A binder for this site had to reconcile two kinds of chemistry. The target, an ABC-type transport auxiliary lipoprotein component domain-containing protein from Alteromonas, presented aromatic side chains on strands and loops, with acidic groups close by. Aromatic surfaces generally benefit from being covered, whereas carboxylates are costly to take out of water without a polar partner.

Target sequence: MNTFINNRNALVCKVIRARLIFAAFLGASLVGCASSGSALQYYLLHSTTSSFANEYETPPHRLLINKIILPDYLKQRGLVYQTSSTSLHIATDHLWAEPLDEGITKSLKASLRSQGVMLVTHNMNAKEANDYLTLQIDDFIATWQGDIILSGQYTVKHIDESQSATDFEYTLPLAVDGFPASIEVMREAIHALAENIASEVTKG

Starting minibinder, 69 residues: WNEPVRTFEDLRRALARRFGLSREEVEELMEAARAAGLTEDNLEEFAFVVRMMETPEEFLEYLEEKRAQ

Folding the sequences together gives this model.
Amino acid sequence: MNTFINNRNALVCKVIRARLIFAAFLGASLVGCASSGSALQYYLLHSTTSSFANEYETPPHRLLINKIILPDYLKQRGLVYQTSSTSLHIATDHLWAEPLDEGITKSLKASLRSQGVMLVTHNMNAKEANDYLTLQIDDFIATWQGDIILSGQYTVKHIDESQSATDFEYTLPLAVDGFPASIEVMREAIHALAENIASEVTKG
Amino acid sequence: WNEPVRTFEDLRRALARRFGLSREEVEELMEAARAAGLTEDNLEEFAFVVRMMETPEEFLEYLEEKRAQ
């Protein structure tokens, strides 16, 4: 009795699923003979269209960053999002075009420039660097609660050997679906971090 | 997201809105999600994934990965 009813209902549902899956499967088998992995999408954290400030006569504040410390889950190319309080998913078809620490450096550099701070990544002689930045990222991720989290600690060491450490945690809401919109909010989080760093180093 | 997902009907609306699906297609995805472990307690998890995915096929792929666990 249930077998006939389930078979008819399952057949209608399976035909709808089969049409969607079957069309994708037929397309994959006809086109899939040519390629696997050609559906990858690549993303940049930094903006390639950011405006440049005009050169000013006043020398900028020079901030040397030696290294950005990332948690292990960010040391791979798949875009990562937290699906529950205890789990995350690494996208297989959505990849960073470059290592995330490089993307963070570029995005931070652009945001700091708009604040009058020149971020340098090579050791200059001590007379040219005003301060030294160490950046530790604890989390940088979209969460199931609809937020981008950027958290960690930065340390500023002044040339006179004095130093300070600042914990940070930015929670920014996601409002638009999809990975591209989440990356724009990630850039906003980096900008918020840059404003705090710039404020600290230009006060002293 | 502006509207929290707290009921199965909320998730159905999210699927329909995100992927432009008919009610029948939404019910197929809901059935697959239940097979992948959807309950009242983890609705937010599934809703978030729906918001991140570009296509219903990507969502189905996620569900199959989740079932393999």

All structures and effects on binding were computed, not measured. In the starting model, the binder's third helix lay against target Y81, T83, W144 and F179, while its fourth ran past target H89, D93 and H94. Each variant carried substitutions in the binder and was compared with the baseline, the best design up to that point.

## Variant 1: position 54

In a word, the prediction for E to M at position 54 was better. The glutamate, in a binder loop, had only grazed target H94 and P180. Methionine packed against target G178 and P180, and the pose shifted so that binder E45 also met target S84. A flexible, uncharged chain probably suited the glycine and proline surface better than a carboxylate did. This variant became the baseline.

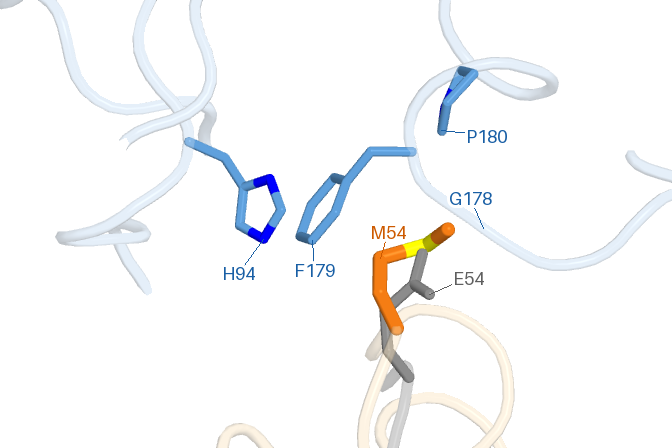
E to M at position 54, with the old side chain in gray, the new in orange, and target H94, G178, F179 and P180 in blue. Only one of the repeated predictions is pictured each time, with dashes for its possible hydrogen bonds; only those that persist from model to model count as bonds in the text.

## Variant 2: positions 48 and 54

F to D at position 48, with M to L at position 54, was predicted to disfavor complex formation strongly. Binder F48 had rested among target Y81, A142, T143 and W144, and M54 against target G178 and P180. The variant had no reliable pose. A charge in the aromatic site was a plausible cause, although the leucine's share could not be separated.

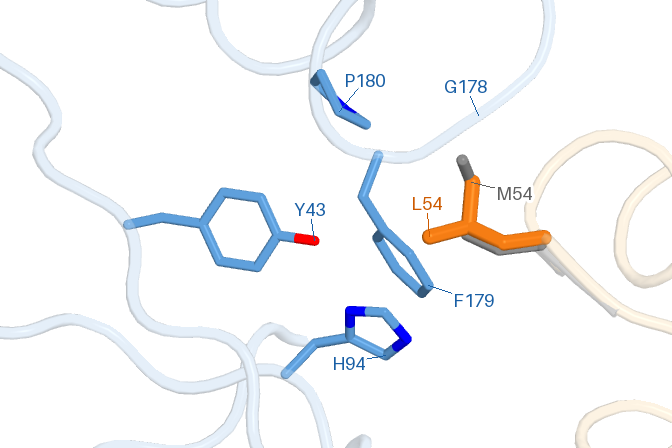
M to L at position 54, overlaid on the baseline pose near target H94, G178, F179 and P180.

## Variant 3: positions 18 and 45

R to I at position 18, with E to A at position 45, deserved attention because it severely impaired predicted binding. In the baseline, R18 on the first helix had leaned on target D177, and E45 on the third had covered target T83, S84 and W144. No trustworthy complex emerged. Both replacements were shorter and nonpolar, so lost reach or polarity at either position could have been responsible.

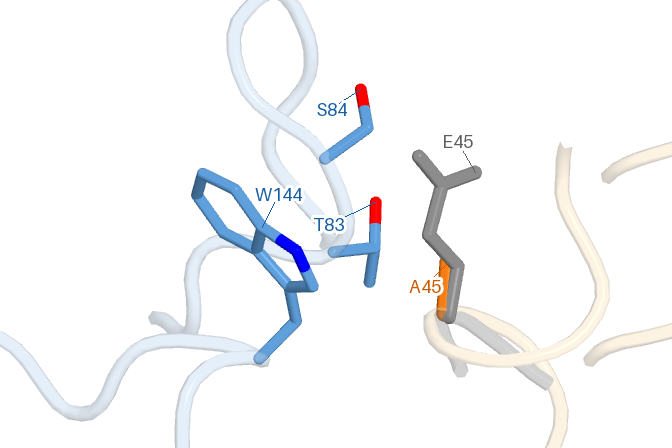
E to A at position 45, overlaid on the baseline pose beside target T83, S84 and W144.

## Variant 4: position 51

Given R to E at position 51, the binder was expected to engage the target far less readily. The arginine had lain against target D177 while its backbone formed a hydrogen bond with that of target G178. The variant could not be placed with confidence. Glutamate retained the same backbone groups, which suggested that the fault lay in bringing a negative side chain up to D177.

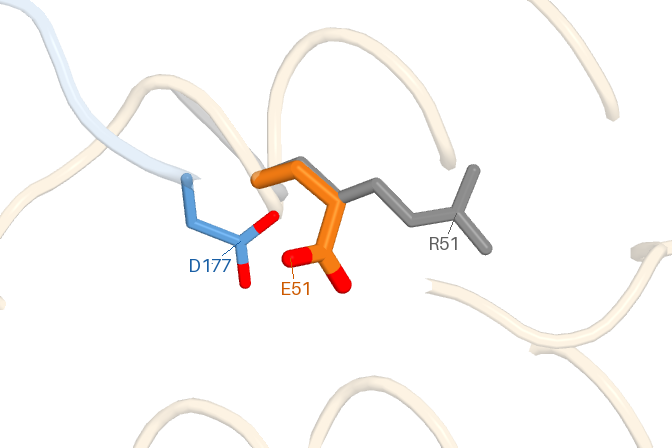
R to E at position 51, superimposed on the baseline pose next to target D177.

## Variant 5: positions 18 and 57

With R to N at position 18 and E to H at position 57, the binder's modelled grip was worse. N18 formed a hydrogen bond to target D177, where arginine had packed, and H57 brushed target D93, where glutamate had lacked a steady partner. The pose moved: binder V49 gained target T83, and binder M53 gained target Y81 and H89. However, binder W1, M54 and E58 lost their packing on target A175, P180 and H94, respectively. The new contacts apparently did not repay those losses.

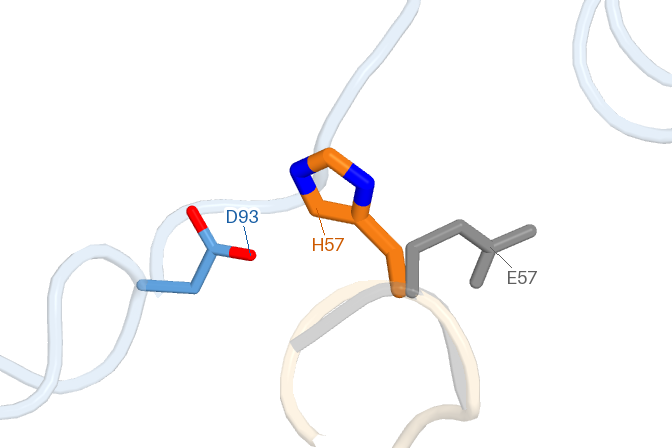
E to H at position 57 near target D93, with the old binder overlaid on the new pose.

## Variant 6: position 48

Here F to L at position 48 sharply lowered predicted binding. The phenylalanine ring had contacted target Y81, A142, T143 and W144, and without it no dependable pose remained. Because leucine is also hydrophobic, this single substitution implied that the site needed the size or flat aromatic face of the ring.

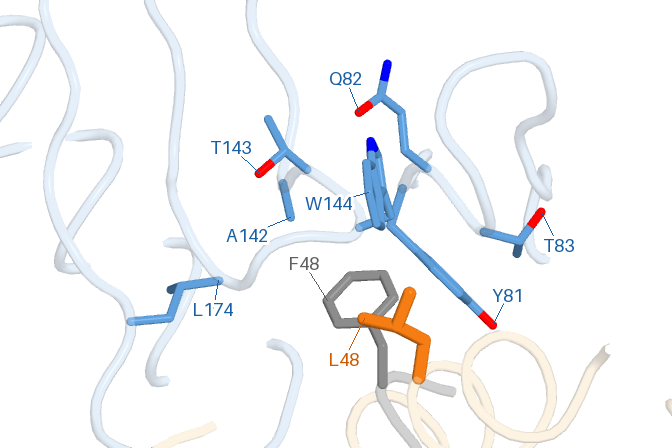
F to L at position 48 among target Y81, A142, T143, W144 and L174.

## Variant 7: positions 1 and 45

The computed verdict on W to Y at position 1, with E to Y at position 45, was brief: far worse. Binder W1 had spread over target G146, L174, A175 and V176 and formed a hydrogen bond to D177. E45 had sat against target T83, S84 and W144. A smaller ring at the terminus might have covered too little, or a bulky one at position 45 might have crowded the target. With no credible pose, the cause stayed open.

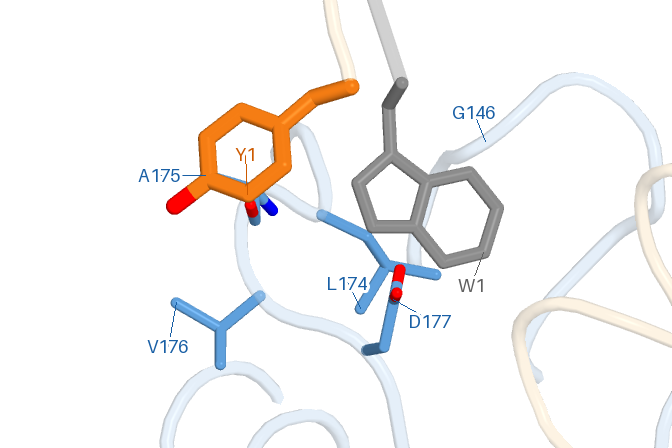
W to Y at position 1, overlaid on the baseline pose by target G146 and L174 through D177.

## Variant 8: positions 32 and 58

A to L at position 32, with E to L at position 58, likely disfavored complex formation, and by a wide computed margin. Binder A32 had made no lasting target contact. E58 had packed on target H94 and formed a hydrogen bond with it, despite the like charge of target D93 nearby. The variant's placement was uncertain. Losing that bond may have outweighed any relief from repulsion, or the larger residue at position 32 may have disturbed the binder's fold.

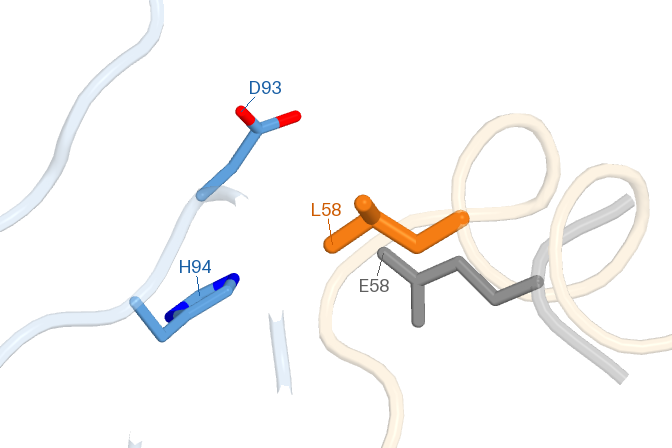
E to L at position 58 beside target D93 and H94.

## Variant 9: position 64

E to R at position 64 was notable for leaving predicted binding about where it was. The pose shifted, but neither side chain held a steady contact with the target, which probably explained why this fourth-helix position tolerated a charge reversal. The substitution was not kept.

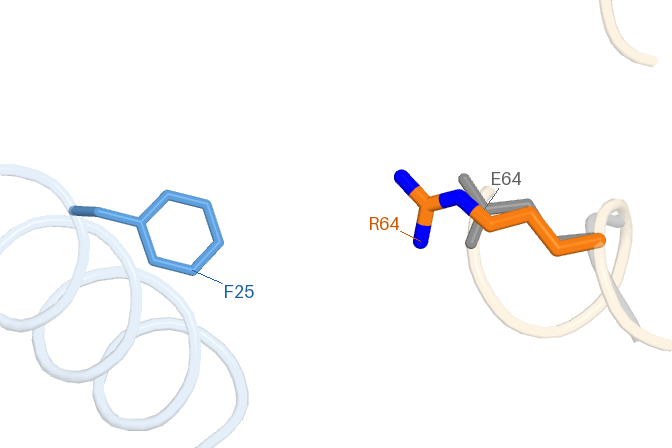
E to R at position 64, shown with target F25.

## Variant 10: positions 49 and 51

Carrying V to Q at position 49 and R to N at position 51, the binder was predicted to bind far less readily. V49 had lightly touched target Y81 and T83, and R51 had engaged target D177 and G178. No convincing pose was found. Asparagine lacks arginine's length and charge, so the result agreed with variant 4, though the polar glutamine could also have contributed.

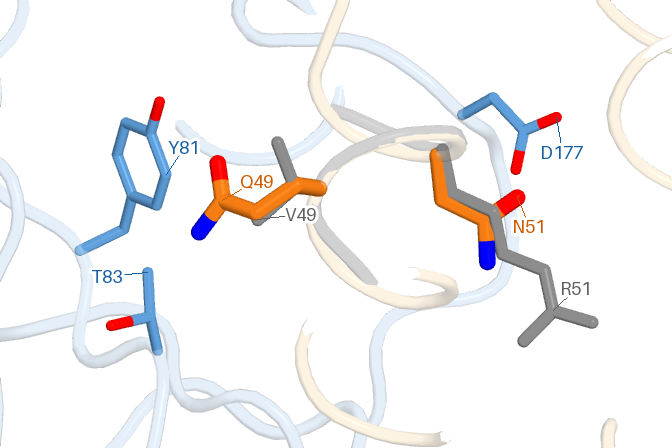
V to Q at position 49 and R to N at position 51, overlaid on the baseline pose with target Y81, T83 and D177.

## Variant 11: position 65

With E to R at position 65, the binder held the target less well in the prediction. Glutamate had skimmed target H89, and arginine skimmed both H89 and T92. As the pose adjusted, binder V49 gained packing on target T83 and binder M53 on target H89. These contacts did not explain the decline.

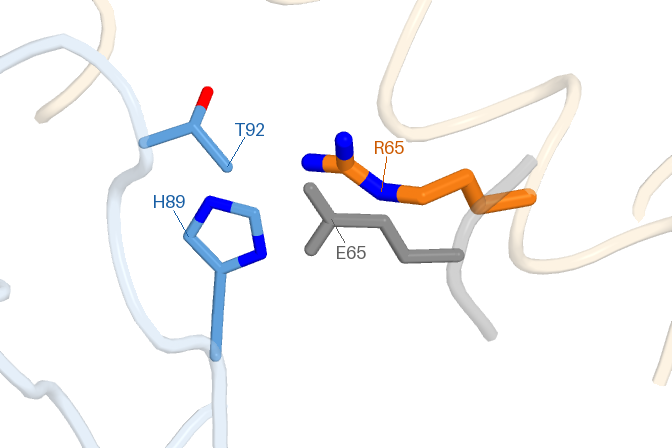
E to R at position 65 near target H89 and T92.

## Variant 12: positions 29 and 57

Here L to V at position 29, with E to L at position 57, lowered computed binding. Neither position had a steady target partner before or after, but the pose shifted and binder E45 lost target S84. The effect was presumably indirect, perhaps through packing within the binder. Both variants that replaced E57 fared worse, yet neither isolated it.

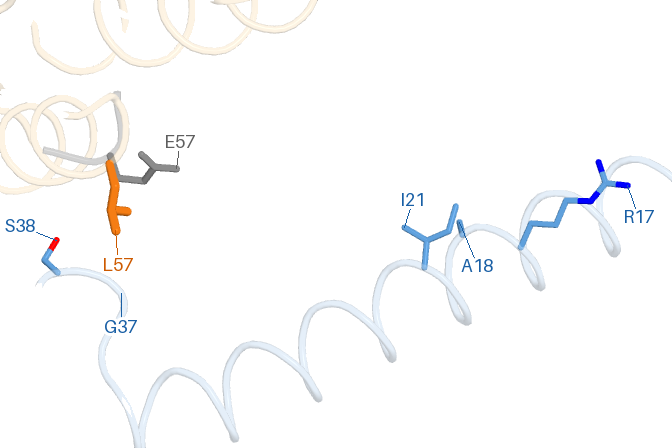
E to L at position 57, shown with target R17, A18, I21, G37 and S38.

## Variant 13: position 53

One word summed up the prediction for M to S at position 53: better. The loop methionine had made only glancing contact with target Y81, and serine had no steady partner. In the shifted pose, binder F48 reached target L174, V49 packed on target T83, and R51 formed a hydrogen bond to the backbone of target L174. Binder W1 gave up its packing on target G146, L174 and A175. A smaller loop residue may have let the third helix settle more favorably. The serine joined M54 in the baseline.

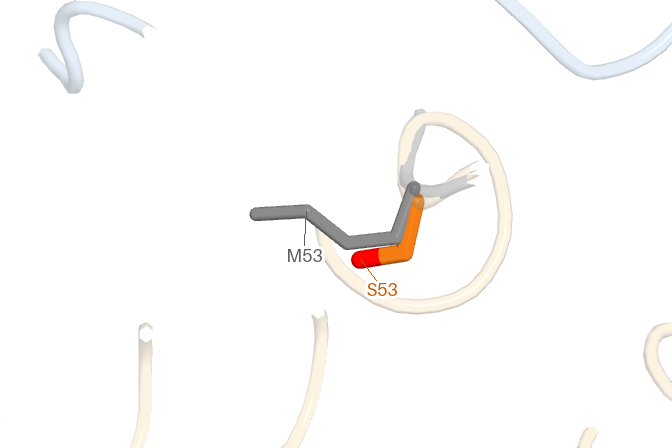
M to S at position 53, with the old binder overlaid on the new pose and no target residue near enough to draw.

## Variant 14: positions 1 and 67

W to I at position 1, with R to A at position 67, was predicted to favor complex formation. By then W1 had only a backbone hydrogen bond with target A175, and isoleucine merely grazed that residue. Position 67 had no stable contact in either form. The pose moved and binder L60 gained packing on target I16, a hydrophobic pairing that may have helped. Neither substitution could be credited alone, and both entered the baseline.

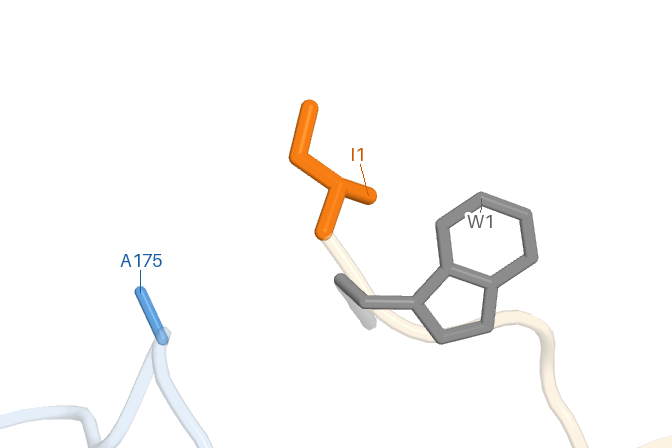
W to I at position 1 near target A175, with the old binder superimposed on the new pose.

## Variant 15: position 64

E to R at position 64 merited a second look, since on this baseline too it scarcely moved predicted binding. A faint contact with target L20 gave way to one with target L26, and binder L60 lost target I16 as the pose shifted. That loss cautioned against attributing the previous gain to the L60 contact alone. The baseline stood.

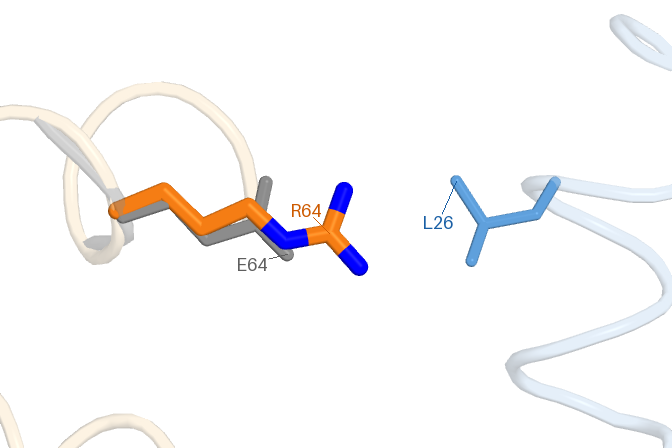
E to R at position 64 near target L26, with the old binder overlaid on the new pose.

## Variant 16: position 52

After M to V at position 52, the binder was expected to bind much less readily. Methionine had spanned target Y81 and F179, and the variant yielded no reliable pose. Valine, shorter and branched near the backbone, probably could not reach both rings, and it is also less suited to a helix.

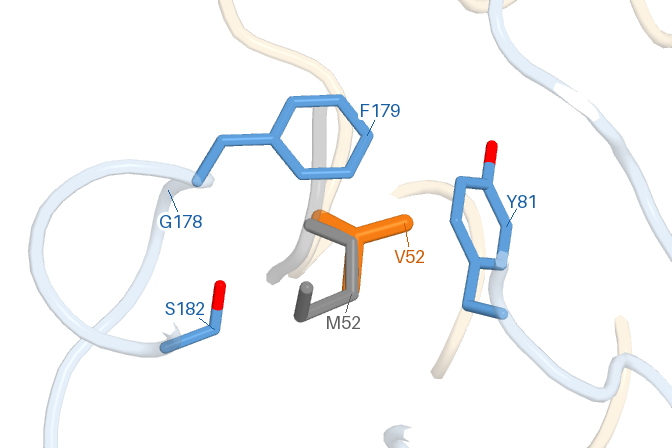
M to V at position 52 among target Y81, G178, F179 and S182.

## What the site favored

The best design was variant 14, whose predicted binding was far better than that of the start. It carried W to I at position 1, M to S at position 53, E to M at position 54 and R to A at position 67.

Final sequence: INEPVRTFEDLRRALARRFGLSREEVEELMEAARAAGLTEDNLEEFAFVVRMSMTPEEFLEYLEEKAAQ

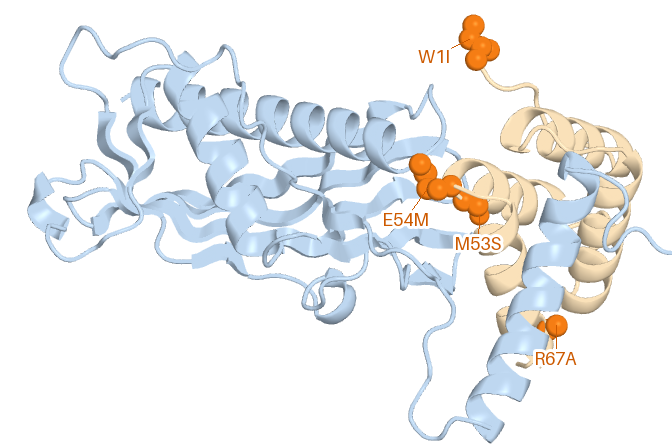
The whole final complex, with the target pale blue, the binder pale orange and side chains that differ from the start as orange spheres.

The predictions favored an interface built on the binder's third helix and the loop after it. Position 48 called for an aromatic ring against target Y81 and W144, and position 51 for a long, positive side chain, which in the final model formed a salt bridge with target D177. Flexible, nonpolar methionines suited position 52, against target Y81 and F179, and position 54, against target G178 through P180. Between them, a small serine was preferred to methionine.

Evidence from paired substitutions, necessarily weaker, favored keeping binder R18 by target D177, E45 by target T83, S84 and W144, and E58 by target H94. Charge reversal was tolerated at binder position 64 but not at 65. Above all, the predictions argued against placing an acid opposite target D177, or exchanging F48 or M52 for a shorter hydrophobic residue on the assumption that any nonpolar side chain would serve.